Interviewer: The target is an HTH gntR-type domain-containing protein from Gammaproteobacteria.

Target sequence: MSSANSVSHEIARCLRNEILRGHYRVGERLSSERDLSTRFAASRGAVREALLQLEQLGIISIQPGGVRVQSINSASLAILGPLMALNELPDGSIVDQFLQVFGLLTSSTAKSSVEKASAEQLSHMQELVAKLAEQSEQSQLVQVMPIKLLEYMTGVDDNLVLRLIGNDLKEHFVEQMLKVGVKPQLQLEVGPKLFKALSLSLAQKNGDAAAKAFQEYFDQLRLSVMDALELKKENYSQA

Starting minibinder: DPRLERVLRAADEARTSEQADDALNSLWWWAQFSKLSDREGTRRALDAMEELAIREEEFLAEEARRRGGR

Backbone model:
Amino acid sequence: MSSANSVSHEIARCLRNEILRGHYRVGERLSSERDLSTRFAASRGAVREALLQLEQLGIISIQPGGVRVQSINSASLAILGPLMALNELPDGSIVDQFLQVFGLLTSSTAKSSVEKASAEQLSHMQELVAKLAEQSEQSQLVQVMPIKLLEYMTGVDDNLVLRLIGNDLKEHFVEQMLKVGVKPQLQLEVGPKLFKALSLSLAQKNGDAAAKAFQEYFDQLRLSVMDALELKKENYSQA
Amino acid sequence: DPRLERVLRAADEARTSEQADDALNSLWWWAQFSKLSDREGTRRALDAMEELAIREEEFLAEEARRRGGR
Repeated sequence: MSSANSVSHEIARCLRNEILRGHYRVGERLSSERDLSTRFAASRGAVREALLQLEQLGIISIQPGGVRVQSINSASLAILGPLMALNELPDGSIVDQFLQVFGLLTSSTAKSSVEKASAEQLSHMQELVAKLAEQSEQSQLVQVMPIKLLEYMTGVDDNLVLRLIGNDLKEHFVEQMLKVGVKPQLQLEVGPKLFKALSLSLAQKNGDAAAKAFQEYFDQLRLSVMDALELKKENYSQA
Repeated sequence: DPRLERVLRAADEARTSEQADDALNSLWWWAQFSKLSDREGTRRALDAMEELAIREEEFLAEEARRRGGR
């Protein structure tokens, strides 16, 4: 049972990576289920399950006349993790686009949550920001995105679509950043600047100011990540 | 979360400033993008970062003494 499922995932992974690397032209027909069964030394059932996985990713089309490769532009967001993992270092443009989108989502959540907040909810956000500001004064390494504040803001915003998109994006991204060991070098004032701006925006119940504060934070994070990734590329090329 | 457990172990096992810096960076990434519902994991990561930052300063000071002792 689990052995057959494991085999189908391995077949899917292999074919997926070949497609993402451009080994096939758009519209090109893949080998038949029978030929793939021979190639992978696997049952036709396992091959069929693998092809269904690839179709769900949107990178192939299963038709009566055969299985054909589709454009990556038509693919599911689920290919993002595999795409970033194709090489030892992820494509810098994809990393940059990911951070840009993640910053937009966080900024939108911040704005909407502040604008929707009741007086009690706003007071609680202010308490959370005050705690973060105090912690950042005690440690220069406490520039962590505030989980409790973001959790609370996300709850107030109450936007399921943004929550689900954010969760999915985070899973793909964090795995790659941990694997590669990218070390962004944020200036020491970035965290305290964020918390000061957030404190002021909450005091004024100014959603636009809250969004701007997060956008400025993510802009600095993007620059630091891209610089760190470029340094990794230079070191890898010299090895 | 097996990713958190690996990073926490690396933090506990750090013995040089470089090892501490690597573990701090990993803890930072995990905490920055952790799932919002994992409050205990977040608490553990933040506690580990504070403790390791102190140890990193100790490692740096000892390493500087070895270089400057010449």

All structures and effects on binding here are a model's predictions, not measurements.

What happens with asparagine in place of the binder's Gln32 and serine in place of Leu36?

Designer: That design is superior by the score, so both substitutions stay. These helix 2 side chains shrink, giving up hydrogen bonds to the target's Met145 and Tyr217 and packing against its Thr154. Their replacements only graze the target, so the contacts don't explain the gain.

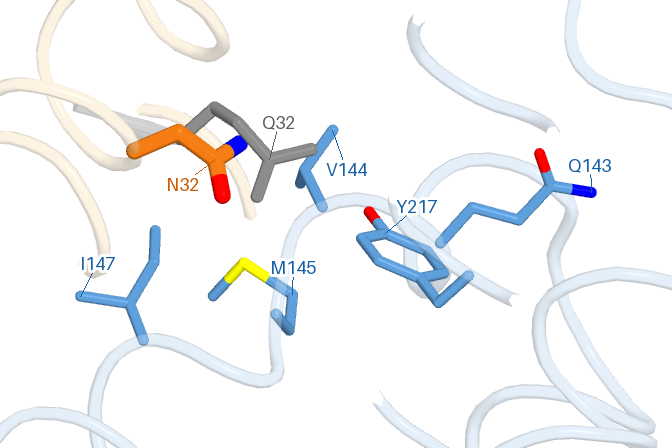
Asparagine in place of Gln32 near target Met145 and Tyr217, with the old side chain gray, the new orange and target residues blue. These views use one predicted model apiece and draw its polar contacts as dashes; some don't hold up in repeat predictions, and the text doesn't count them.

Interviewer: And phenylalanine in place of Ser26, with leucine in place of Trp28?

Designer: The pair is predicted to be damaging and is dropped. Trp28, on helix 2, rests against the target's Val144, Pro184 and Leu221. Leucine may be too small to span them, though the variant cannot be placed reliably.

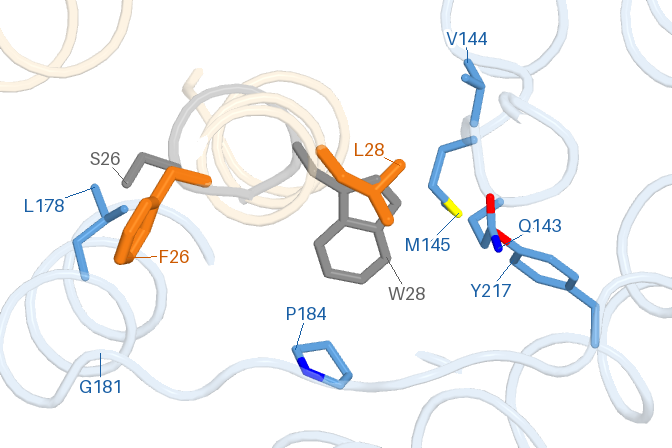
Leucine in place of Trp28 and phenylalanine in place of Ser26, near target Val144, Leu178 and Pro184.

Interviewer: What about isoleucine in place of Trp30 and glutamine in place of Ala31?

Designer: They are predicted to be tolerated, without gain, and are not kept. Previously marginal, these helix 2 positions now reach the target's Leu178 and Met145 respectively, while binder Met49 loses target Val144.

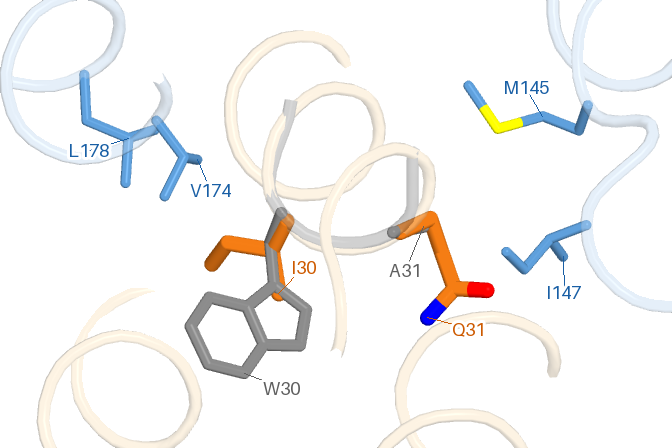
Isoleucine in place of Trp30 and glutamine in place of Ala31, near target Met145 and Leu178.

Interviewer: Threonine in place of both Ser26 and Trp28, plus glutamine in place of Ser34?

Designer: This design is inferior by the score and is discarded. Its binding mode is uncertain. Both serines hardly meet the target, so I suspect the loss of Trp28's broad ring, though nothing isolates it.

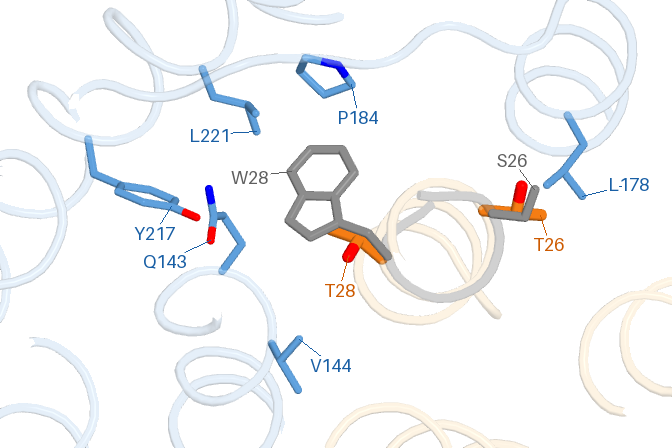
Threonine in place of Trp28 and Ser26, near target Leu178, Pro184 and Leu221.

Interviewer: How about arginine in place of Ala31 and isoleucine in place of Glu50?

Designer: Together they are predicted to be damaging, and neither stays. Ala31 brushes target Ile147, while Glu50, on helix 3, has no steady partner. A long, charged arginine might fit that nonpolar spot poorly, but there is no dependable structure to check.

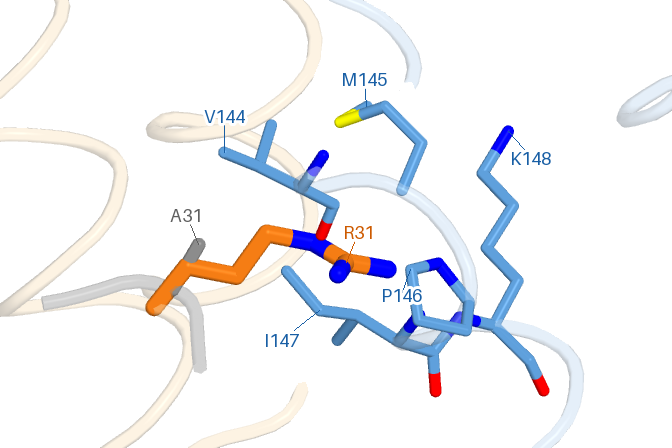
Arginine in place of Ala31, overlaid on the earlier pose near target Met145 and Ile147.

Interviewer: Isoleucine in place of Arg3 and valine in place of Ala53?

Designer: The design is level by the score, so the best design so far stands. On helix 1, position 3 trades a salt bridge with target Glu171 for packing against Glu175. On helix 3, valine meets target Leu141 more fully than alanine.

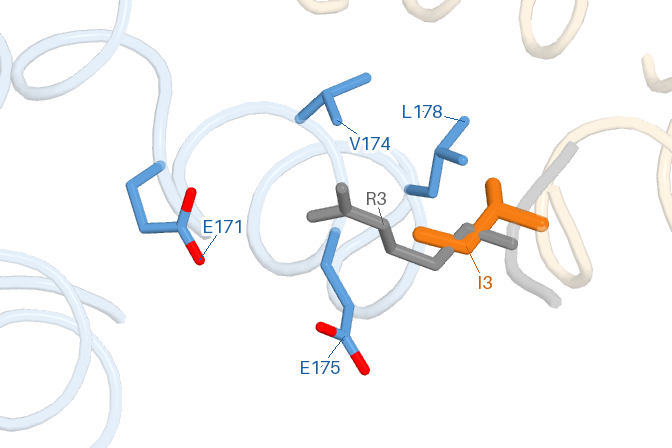
Isoleucine in place of Arg3, near target Glu171 and Glu175.

Interviewer: What of isoleucine in place of both Trp29 and Ser36, with methionine in place of Asn32?

Designer: These are predicted to be tolerated but are not adopted. Position 29 keeps the target's Met177 and Leu178, losing Phe173, Pro184, Val225 and a hydrogen bond to the Val182 backbone. Meanwhile Met32 reaches target Phe102, Met145 and Phe218, and Ile36 meets target Thr154. The gains may offset the losses.

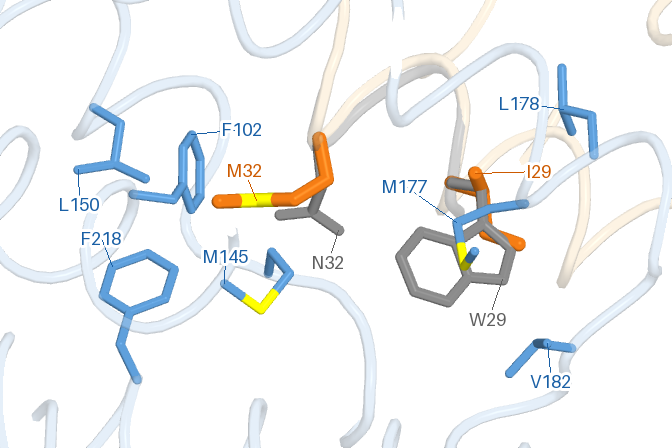
Isoleucine in place of Trp29 and methionine in place of Asn32, near target Phe102, Met177 and Phe218.

Interviewer: And tyrosine in place of both Trp30 and Met49?

Designer: That is predicted to be advantageous and becomes the best design so far. Position 30 still just skims target Val174. Position 49, on helix 3, moves from the target's Leu141 and Val144 to Val142 and Met145, adding a hydrogen bond to the Gln143 backbone. Binder Trp28, Leu46 and Glu57 also gain packing. Helix 3 may sit better, though neither tyrosine can be credited alone.

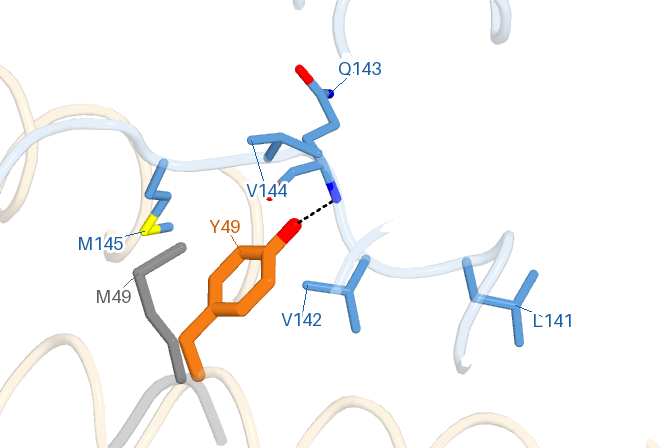
Tyrosine in place of Met49, near target Val142, Gln143 and Met145.

Interviewer: Phenylalanine in place of Asp22 and lysine in place of Trp28?

Designer: The result is far inferior by the score and is set aside, with no trustworthy placement. It removes Asp22's salt bridge to target Lys183 and puts a charge where Trp28 lies against the target's Gln143, Met145 and Leu221. Either could be costly.

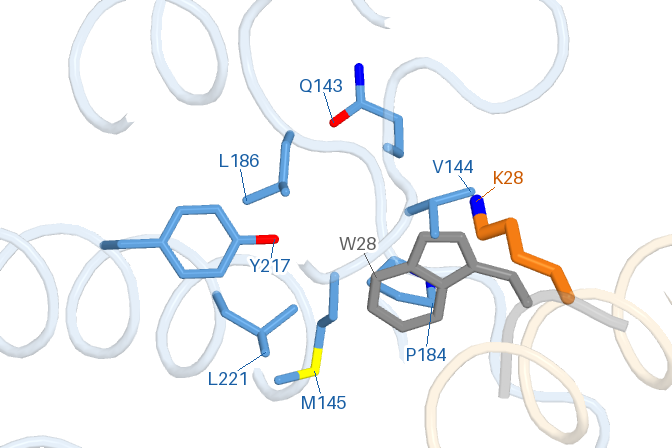
Lysine in place of Trp28, near target Gln143, Met145 and Leu221.

Interviewer: What about tryptophan in place of Asp22, aspartate in place of Asn32 and serine in place of Glu57?

Designer: They are predicted to be severely damaging, and none is kept. The original residues pair with target Lys183 and lean on its Met145 and Leu141, respectively. The new arrangement is unclear, but losing the salt bridge or placing a charge beside methionine could hurt.

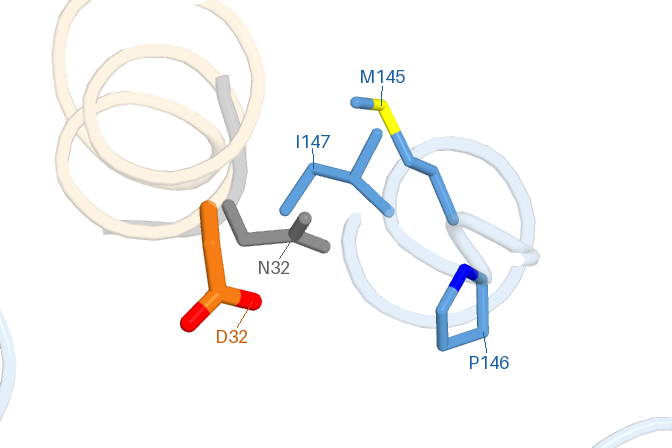
Aspartate in place of Asn32, overlaid on the earlier pose near target Met145 and Ile147.

Interviewer: Isoleucine in place of Trp29, with histidine in place of Lys35?

Designer: By the score this is inferior, so it is dropped. On helix 2, Lys35 touches target Asn167 and Glu171, whereas histidine hydrogen-bonds to that asparagine. Ile29 again holds only target Met177 and Leu178, perhaps with too little compensation this time.

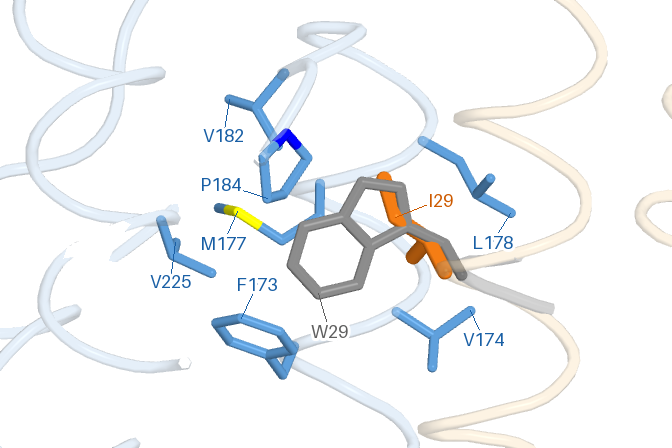
Isoleucine in place of Trp29, near target Phe173, Met177, Leu178 and Val182.

Interviewer: And histidine in place of Lys35, with isoleucine in place of Ser36?

Designer: This design is far superior by the score, and both carry forward. The binder shifts. Position 35 leaves the target's polar Asn167 and Glu171 for Phe102, Thr106, Ile147 and Leu150. Position 36 exchanges a backbone hydrogen bond with target Asn167 for packing against Phe102 and Leu162. Covering this largely hydrophobic patch plausibly drives the gain. Each substitution also appears in a design that doesn't improve, so they may depend on their neighbours.

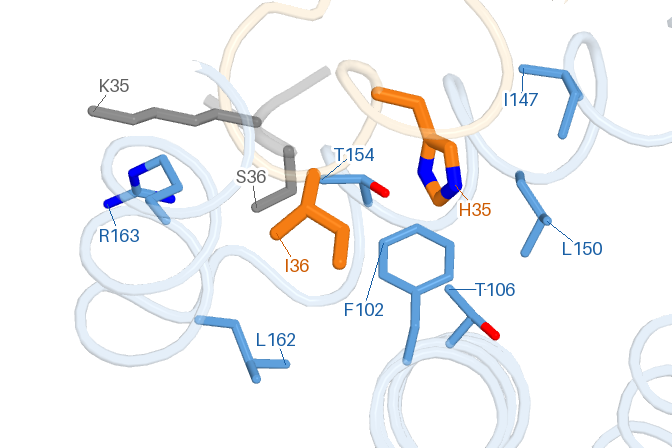
Isoleucine in place of Ser36 and histidine in place of Lys35 near target Phe102, Leu150 and Leu162, with the old binder overlaid on the new pose.

Interviewer: Serine in place of Ala31 and glutamate in place of Phe33?

Designer: The pair is predicted to be highly damaging and is discarded. No reliable complex emerges. Ala31 scarcely contacts the target, but Phe33, on helix 2, nestles among its Phe98, Leu99, Phe102 and Phe173. Burying a carboxylate there would probably be expensive.

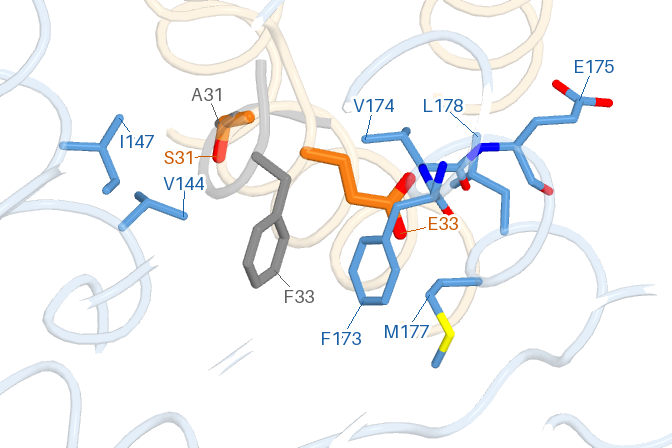
Glutamate in place of Phe33 and serine in place of Ala31, overlaid on the earlier pose near target Ile147 and Phe173.

Interviewer: How about isoleucine in place of Arg3, aspartate in place of Ser26 and methionine in place of Asn32?

Designer: They are predicted to be advantageous, and all are kept. Asn32 meets only target Ile147, while methionine also reaches Tyr217, Phe218 and Leu221, suitable partners for a flexible nonpolar chain. Position 3 loses its salt bridge to target Glu171 but also a likely repulsion from Lys170. Position 26 settles more closely against target Leu178. Their individual shares are unknown.

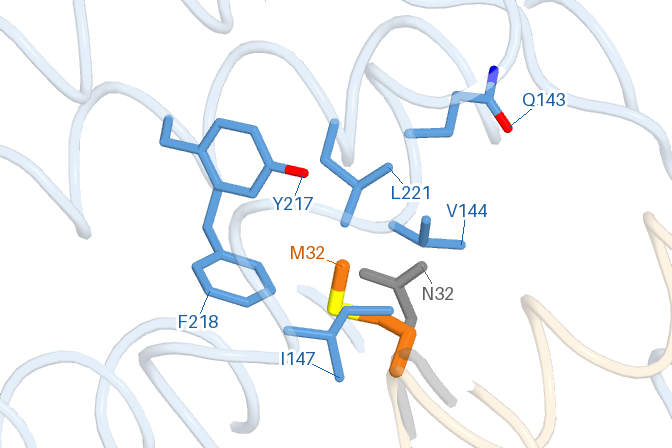
Methionine in place of Asn32, near target Ile147, Tyr217, Phe218 and Leu221.

Interviewer: Aspartate in place of Phe33 and tryptophan in place of Leu46?

Designer: That is far inferior by the score and is not retained. The binder's position is unresolved. An acid again replaces the ring in the target's aromatic pocket, and tryptophan may crowd the spot where Leu46, on helix 3, meets target Val144, Ile147 and Lys148.

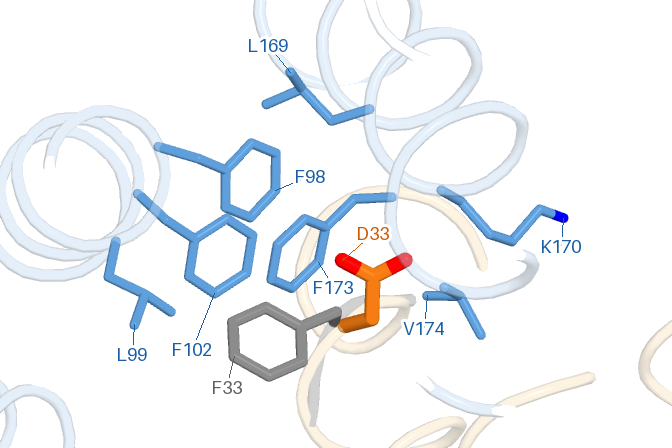
Aspartate in place of Phe33, overlaid on the earlier pose near target Phe98, Leu99, Phe102 and Phe173.

Interviewer: Which design is best overall?

Designer: The one carrying Ile3, Asp26, Tyr30, Met32, His35, Ile36 and Tyr49. It is far superior to the start by the score, with a confidently predicted interface.

Its sequence: DPILERVLRAADEARTSEQADDALNDLWWYAMFSHISDREGTRRALDAYEELAIREEEFLAEEARRRGGR

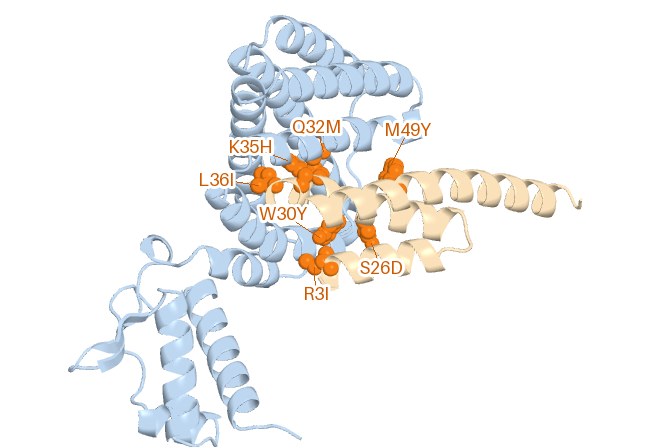
The final complex, with the target pale blue, the binder pale orange and side chains that differ from the start as orange spheres.

Interviewer: What does this target want from a binder?

Designer: The predictions favor a broad hydrophobic face on helix 2. That means tryptophans at 28 and 29 around target Pro184, methionine at 32 reaching target Phe218, phenylalanine at 33 in the aromatic pocket, and histidine at 35 together with isoleucine at 36 against target Phe102. Helix 3 adds Leu46 and Tyr49 around target Val144. Complementary charges accompany this core, with binder Asp21 and Asp22 facing target Lys183, and binder Arg39 and Arg43 facing target Glu151.

The predictions disfavor acids at 33, smaller or charged residues at 28, and shrinking 29 without new packing elsewhere. Aromatics at 22, arginine at 31 and aspartate at 32 are also suspect. Since every design combines substitutions, these preferences remain inferences.